User: The target is pyrimidine/purine nucleoside phosphorylase from Aliivibrio fischeri.

Target sequence: MLTVNSYFEDKVKSIGFEQNSNAISVGVMLPGNYTFGTAAAEKMSVITGALTIKRSTDADWVTFSSGEDFSVEGNSSFEVKVEIETAYLCEYL

Starting nanobody, numbered sequentially: QLQLVESGGGLVQAGGSMRLSCAASRNIDDYYMGWHRQAPGKQRELVAKILFGAPKYADSVKGRFTISRDNTKNTVYLQMNSLKVEDTAVYYCAAIRLYDIEIYWGQGTQVTVSS

In silico complex, binder last:
Amino acid sequence: MLTVNSYFEDKVKSIGFEQNSNAISVGVMLPGNYTFGTAAAEKMSVITGALTIKRSTDADWVTFSSGEDFSVEGNSSFEVKVEIETAYLCEYL
Amino acid sequence: QLQLVESGGGLVQAGGSMRLSCAASRNIDDYYMGWHRQAPGKQRELVAKILFGAPKYADSVKGRFTISRDNTKNTVYLQMNSLKVEDTAVYYCAAIRLYDIEIYWGQGTQVTVSS
Repeated sequence: MLTVNSYFEDKVKSIGFEQNSNAISVGVMLPGNYTFGTAAAEKMSVITGALTIKRSTDADWVTFSSGEDFSVEGNSSFEVKVEIETAYLCEYL
Repeated sequence: QLQLVESGGGLVQAGGSMRLSCAASRNIDDYYMGWHRQAPGKQRELVAKILFGAPKYADSVKGRFTISRDNTKNTVYLQMNSLKVEDTAVYYCAAIRLYDIEIYWGQGTQVTVSS
């Protein structure tokens, strides 16, 4: 079953699904600044574009580009700056 | 706002089974849905959660409890089998929209397991 999601006034859209009992989403973020809450730990992979992020434990902003990934802790949040349309994969742990 | 209404609690003998229901006032497809419990004198603890169709369980209930959802009814269930006296608690339904920080809670339903 596919779950179509929309956040931040349609600036972030994704399709959620289950694969081998794992929750996964694939989405696109338009240019903007966002704060994402994390109810569970996540692994984020950038497919095309770039995400400049700051997690609660980060000293400074860090940029991840196409082919790179990063992890975020559960029960937390992270900030994201998006300068160009960016596609991503999110695995919920 | 999202309203959550639990039902199905009560008294059950050890070794028995019980099914809790949580009816949501709107579509919950992109919500983390979960069951938490609070025993007397203890902190509220996560029992089970589900995102999309992917469940996760606390170690103390694995193999005995099953969380599930019915998309057509906006309802989440907790099937509790092989109940133990230590499962006695108030059980709360919780919901948080993916990427949101605000948690919605039901009023809770009492589960009492007698020996």

All structures and outcomes here are computed predictions, untested by experiment.

What does K56R do to the nanobody?

Advisor: K56R is favored by the calculation and joins the parent, the best design so far. In CDR2, K56 only grazes target L93, whereas arginine hydrogen-bonds to target N22 and the S21 backbone. Its longer reach and extra donors probably suit this polar patch.

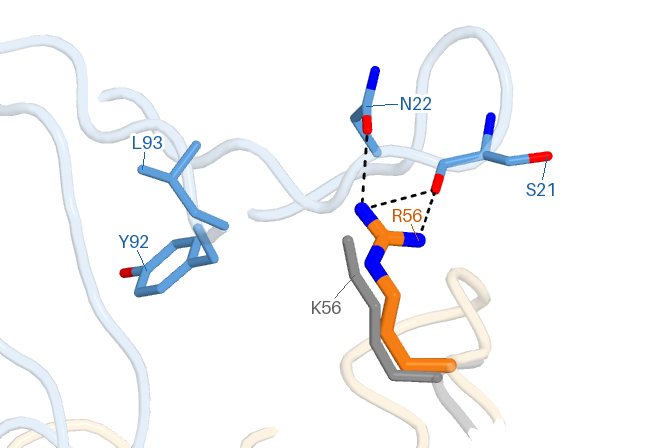
K56R beside target S21, N22, Y92 and L93, with the old side chain gray, the new orange and target residues blue. Throughout, dashed lines are the polar contacts of just the one model drawn; a bond that most other predictions lack is treated as absent in the text.

User: What about F52M in CDR2?

Advisor: It is predicted to destabilize the complex severely. F52 rests against target T3, G16, F17 and A23, while methionine yields no reliable binding pose. This surface may need a broad, rigid ring.

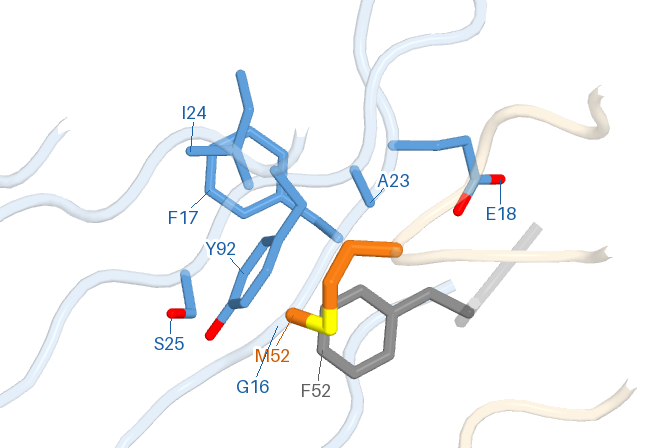
F52M overlaid on the parent's pose, near target G16, F17 and A23.

User: And Y32W with D100S?

Advisor: The pair is predicted to be helpful, and both carry forward. In CDR1, W32 keeps tyrosine's contacts with target A39 and A40 and adds Y92. In CDR3, S100 brushes target G37, as aspartate does, and also T38. The larger ring could explain the gain, but neither mutation is tested alone.

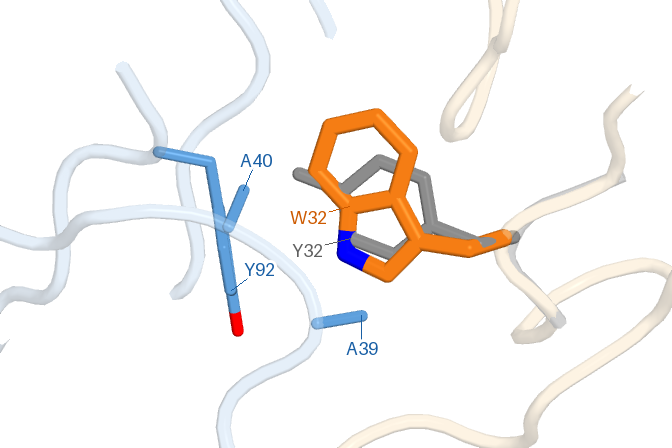
Y32W with target A39, A40 and Y92.

User: How does F52I fare?

Advisor: The calculation strongly disfavors it. Without the ring against target G16 and F17, the nanobody again has no dependable placement. With both isoleucine and methionine failing, hydrophobicity alone seems insufficient.

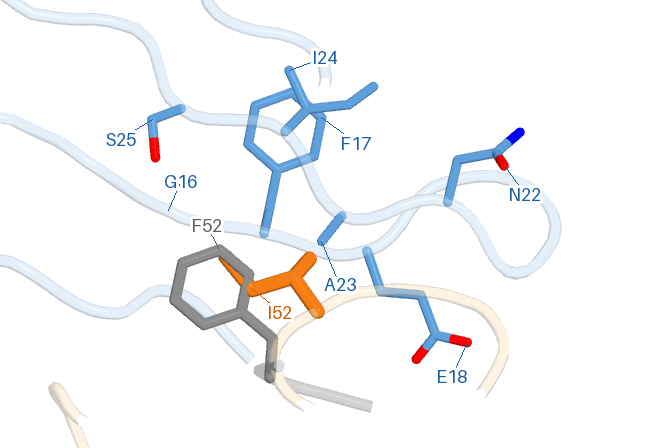
F52I overlaid on the parent's pose, near target G16, F17 and A23.

User: What happens with L98Y in CDR3?

Advisor: It is far inferior by the score. Leucine lies against target Y92. Tyrosine keeps that contact and hydrogen-bonds to target N5, Y7 and S14, but binder D30 loses its bond to target Y7, and binder R97 loses target S6 and Y7. The bulkier ring apparently gains its bonds at its neighbors' expense.

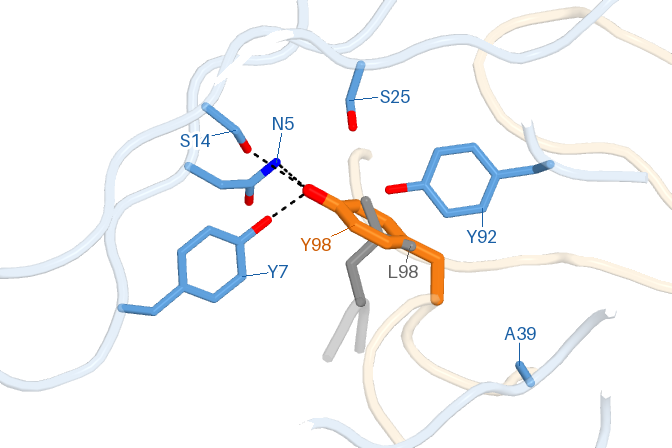
L98Y among target N5, Y7, S14 and Y92.

User: And D30I in CDR1?

Advisor: D30I is predicted to be harmful. Isoleucine still meets target N5 but cannot make aspartate's hydrogen bond to target Y7. That loss likely outweighs a new contact between binder I101 and target G37.

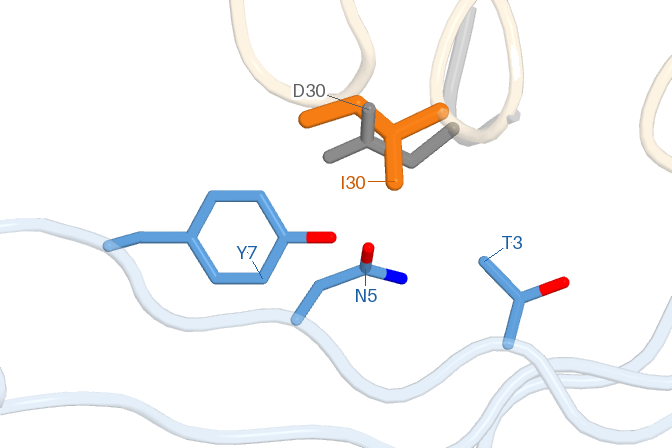
D30I near target T3, N5 and Y7.

User: What about a round combining R97L and L98I?

Advisor: The calculation disfavors it. R97 hydrogen-bonds to the target's S6 backbone and leans on Y7, while L97 has no lasting contact. I98 touches target Y7 as well as Y92, but hydrogen bonds from binder D30 and Y99 to target Y7 and Y88 disappear. Nonpolar contacts gained elsewhere seem not to compensate, though the two mutations' effects cannot be separated.

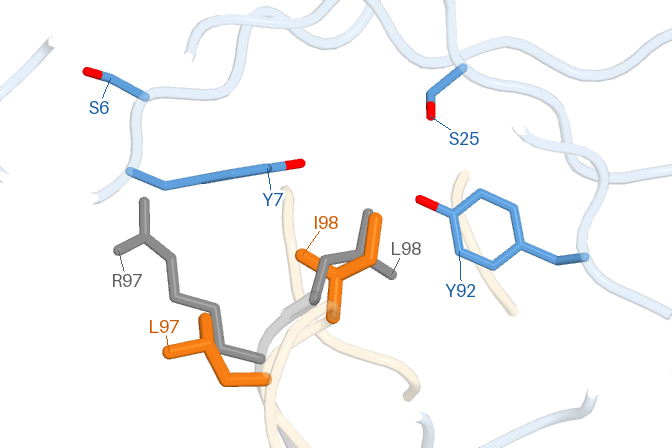
R97L and L98I with target S6, Y7 and Y92.

User: How do K49S and Y99D do together?

Advisor: They are predicted to destabilize the complex. In CDR2, S49 gives up lysine's faint contact with target A39 and A40. In CDR3, D99 retains target Y7, F36 and the backbone bond to G37, but loses the hydrogen bond to Y88. Binder D30, W32 and R97 also lose contacts. A charge among aromatic rings may be costly, although K49S could contribute.

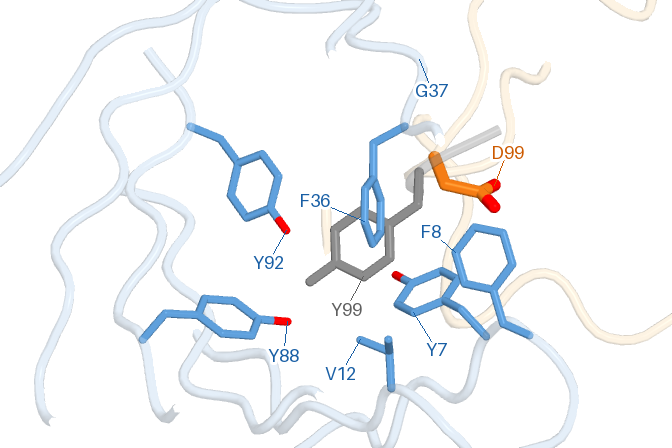
Y99D among target Y7, F36, G37 and Y88.

User: What of R56N, I96Q, Y99K and I103E?

Advisor: This set is predicted to be very harmful, leaving no trustworthy pose. In the parent, R56 bonds to target S21 and N22, I96 touches target A39, Y99 sits against target Y7 and F36, and I103 has no lasting contact. Lysine in that aromatic patch is one plausible cause among several.

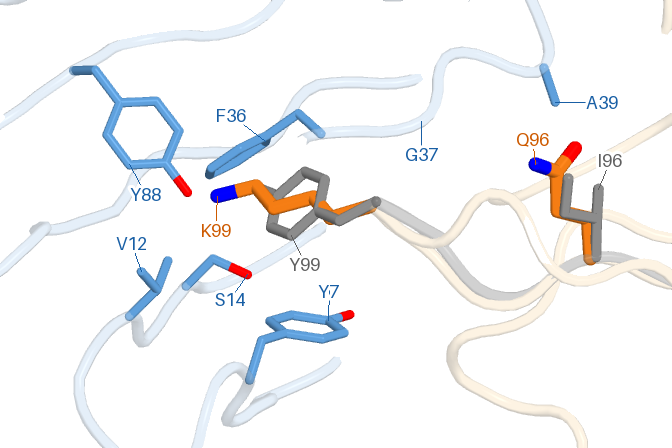
Y99K and I96Q overlaid on the parent's pose, near target Y7, F36 and A39.

User: And L51T, A54S, L98T and S100G?

Advisor: By the score, that variant is far inferior, and its placement is uncertain. The parent's L51, A54 and L98 together cover target N22, A23 and Y92, while its S100 is peripheral. Making those nonpolar side chains polar may erode the packing, and glycine may loosen CDR3.

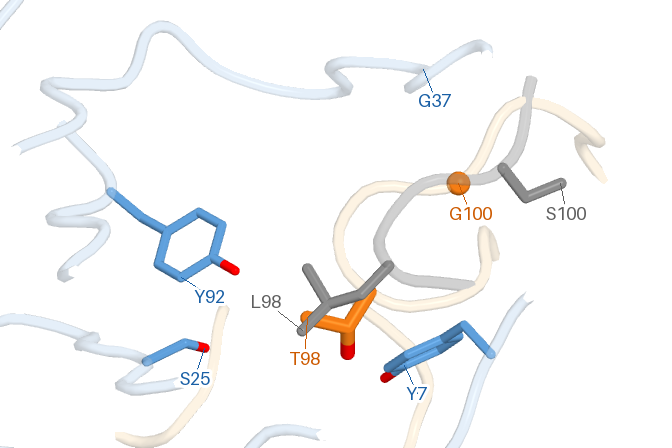
L98T and S100G overlaid on the parent's pose, near target Y7, G37 and Y92.

User: What comes of M33V, I101T, E102T and I103T?

Advisor: This combination is superior by the score and becomes the parent. Binder position 101 skims target G37 and S77 before and after, and the other positions make no persistent target contact in either form. The contacts do not explain the gain.

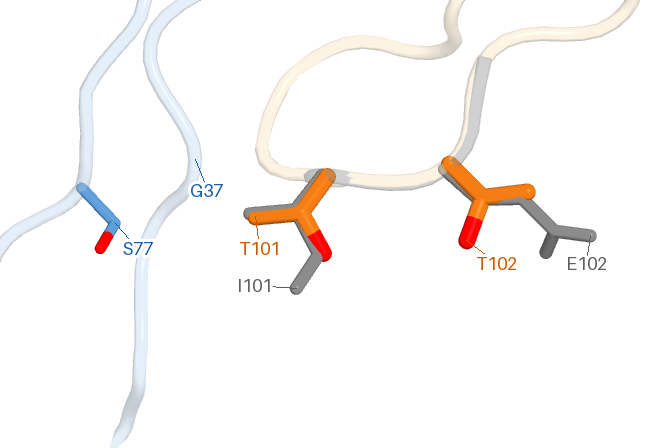
I101T and E102T with target G37 and S77.

User: How about L51F, G53H, R56N and R97K?

Advisor: They are heavily disfavored by the calculation, and no credible pose emerges. Larger residues at binder positions 51 and 53 might crowd target A23, Y92 and E18. Replacing both arginines also puts their bonds to the target backbone at S6, S21 and Y92 at risk. No single mutation can be blamed.

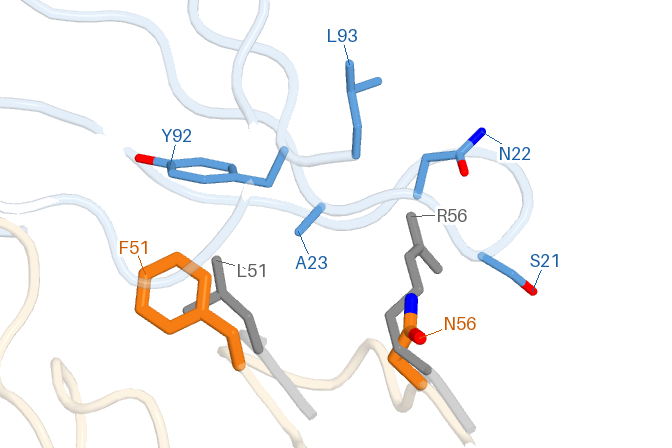
R56N and L51F near target S21, N22, A23 and Y92.

User: What does L98D do?

Advisor: It is predicted to be harmful. Leucine contacts target Y7 and Y92. Aspartate hydrogen-bonds to Y92 but sits near target E42, where like charges probably repel. Binder D30 also loses its hold on target Y7.

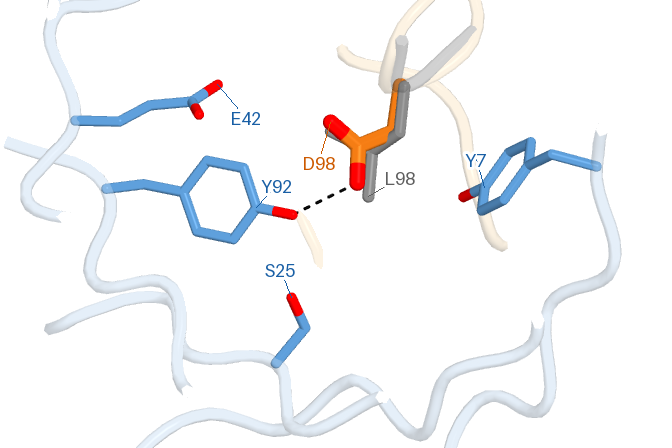
L98D with target Y7, E42 and Y92.

User: And R97H?

Advisor: R97H is predicted to destabilize the complex greatly. Histidine stays against target Y7 but lacks arginine's bond to the S6 backbone. Contacts shift elsewhere too: some form, but binder W32 loses target A39 and Y92. Arginine's reach may help hold the loops in register.

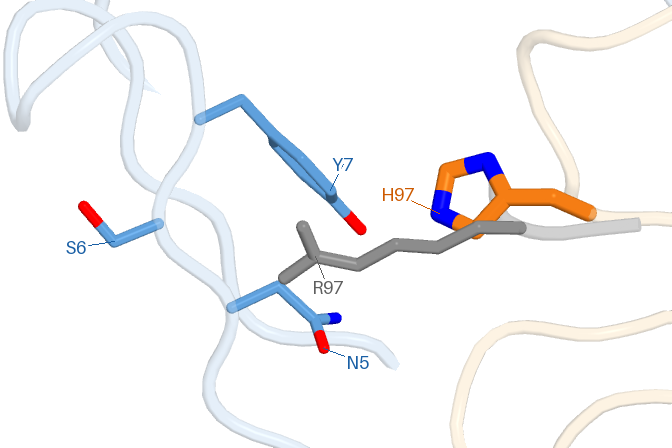
R97H beside target N5, S6 and Y7.

User: What about Y99L?

Advisor: It is predicted to be harmless, roughly level with the parent, which keeps Y99. Leucine preserves the contacts with target Y7, F8 and F36 and the backbone bond to G37. The hydrogen bond to target Y88 is lost, suggesting that nonpolar packing matters more here than the hydroxyl.

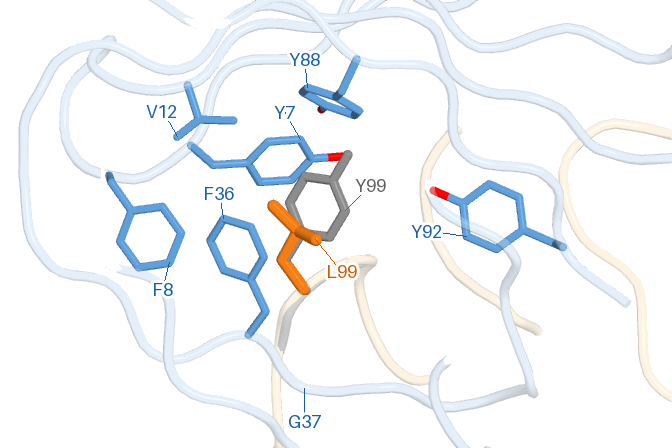
Y99L among target Y7, F8, F36, G37 and Y88.

User: How does L98A compare?

Advisor: It is inferior by the score. Alanine scarcely reaches target Y7 and Y92, both of which leucine lies against. Binder Y99 loses target F8 while gaining contacts with S25 and Y88. A methyl group probably leaves this site underfilled.

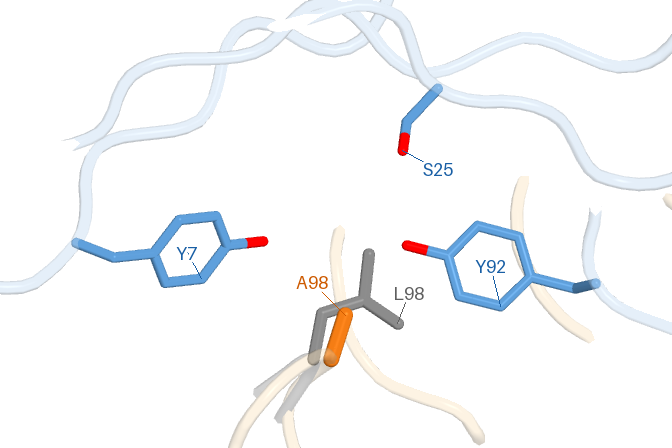
L98A with target Y7, S25 and Y92.

User: What about a round with A54V, R56E, L98Y and Y99F?

Advisor: The calculation disfavors it sharply and gives no reliable pose. Valine adds bulk beside target N22 and A23, glutamate cannot donate arginine's hydrogen bonds, and phenylalanine lacks the hydroxyl that bonds to target Y88. L98Y is very harmful alone in an earlier parent, so it may account for much of this.

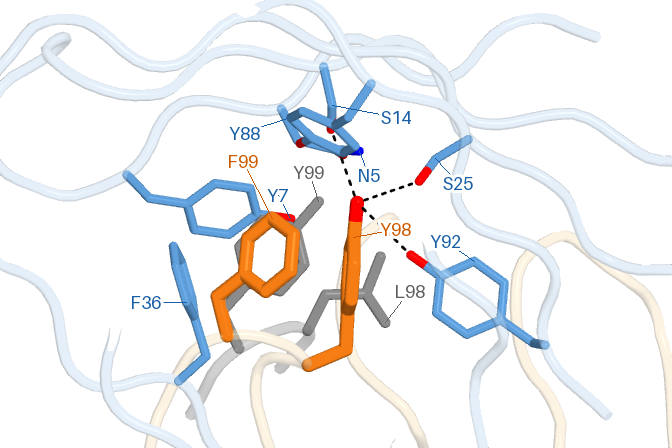
Y99F and L98Y among target Y7, F36, Y88 and Y92.

User: And L51Y with Y99L?

Advisor: Together they are predicted to be very harmful, with no convincing placement on the target. Since Y99L alone is neutral, L51Y is the likely cause. Binder L51 nestles against target A23 and Y92, where a tyrosine ring may not fit.

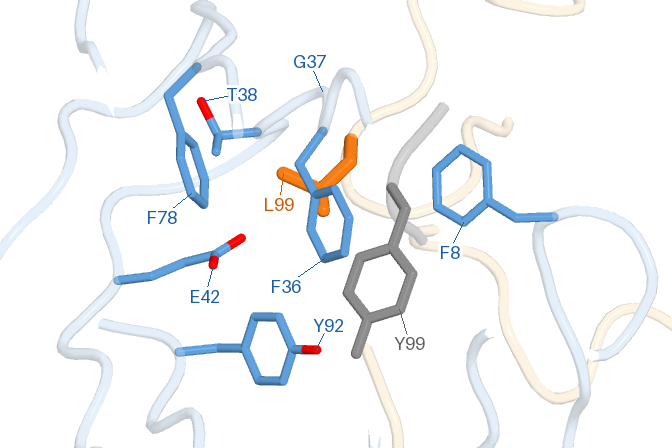
Y99L overlaid on the parent's pose, near target F8, F36 and G37.

User: Which design is best overall, and what does this target want?

Advisor: The best carries Y32W, M33V, K56R, D100S, I101T, E102T and I103T. It is far superior to the start by the score, and its interface is predicted with confidence.

Its sequence: QLQLVESGGGLVQAGGSMRLSCAASRNIDDYWVGWHRQAPGKQRELVAKILFGAPRYADSVKGRFTISRDNTKNTVYLQMNSLKVEDTAVYYCAAIRLYSTTTYWGQGTQVTVSS

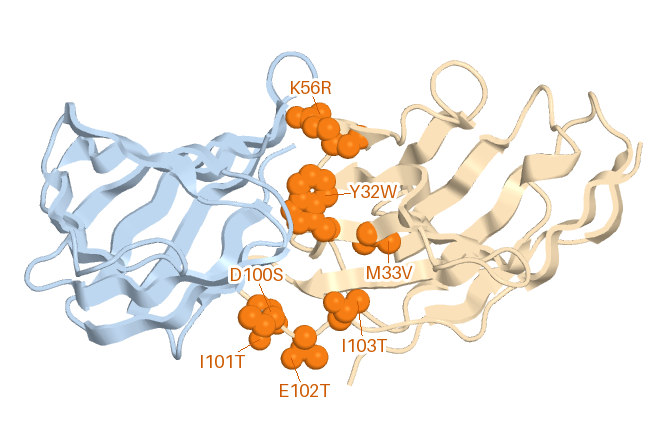
The final complex, with the target pale blue, the binder pale orange and side chains that differ from the start as orange spheres.

The predictions favor a closely fitted nonpolar core on the binder: phenylalanine at 52 against target G16 and F17, and leucines at 51 and 98 against target Y92. Binder position 99 takes tyrosine or leucine beside target Y7, F8 and F36, with its backbone bonded to G37. Binder W32, favored as part of a pair, spans target A39, A40 and Y92.

Around that core, they favor hydrogen bonds from binder D30 to target Y7, from binder R56 to target S21, N22 and Y92, and from binder R97 to the target's S6 backbone.

They disfavor replacing the binder's F52 ring, removing the bonding groups at 30 or 97, and putting a bulky, tiny or acidic residue at 98. Combined mutations also suggest avoiding aromatic rings at 51 and charges at 99.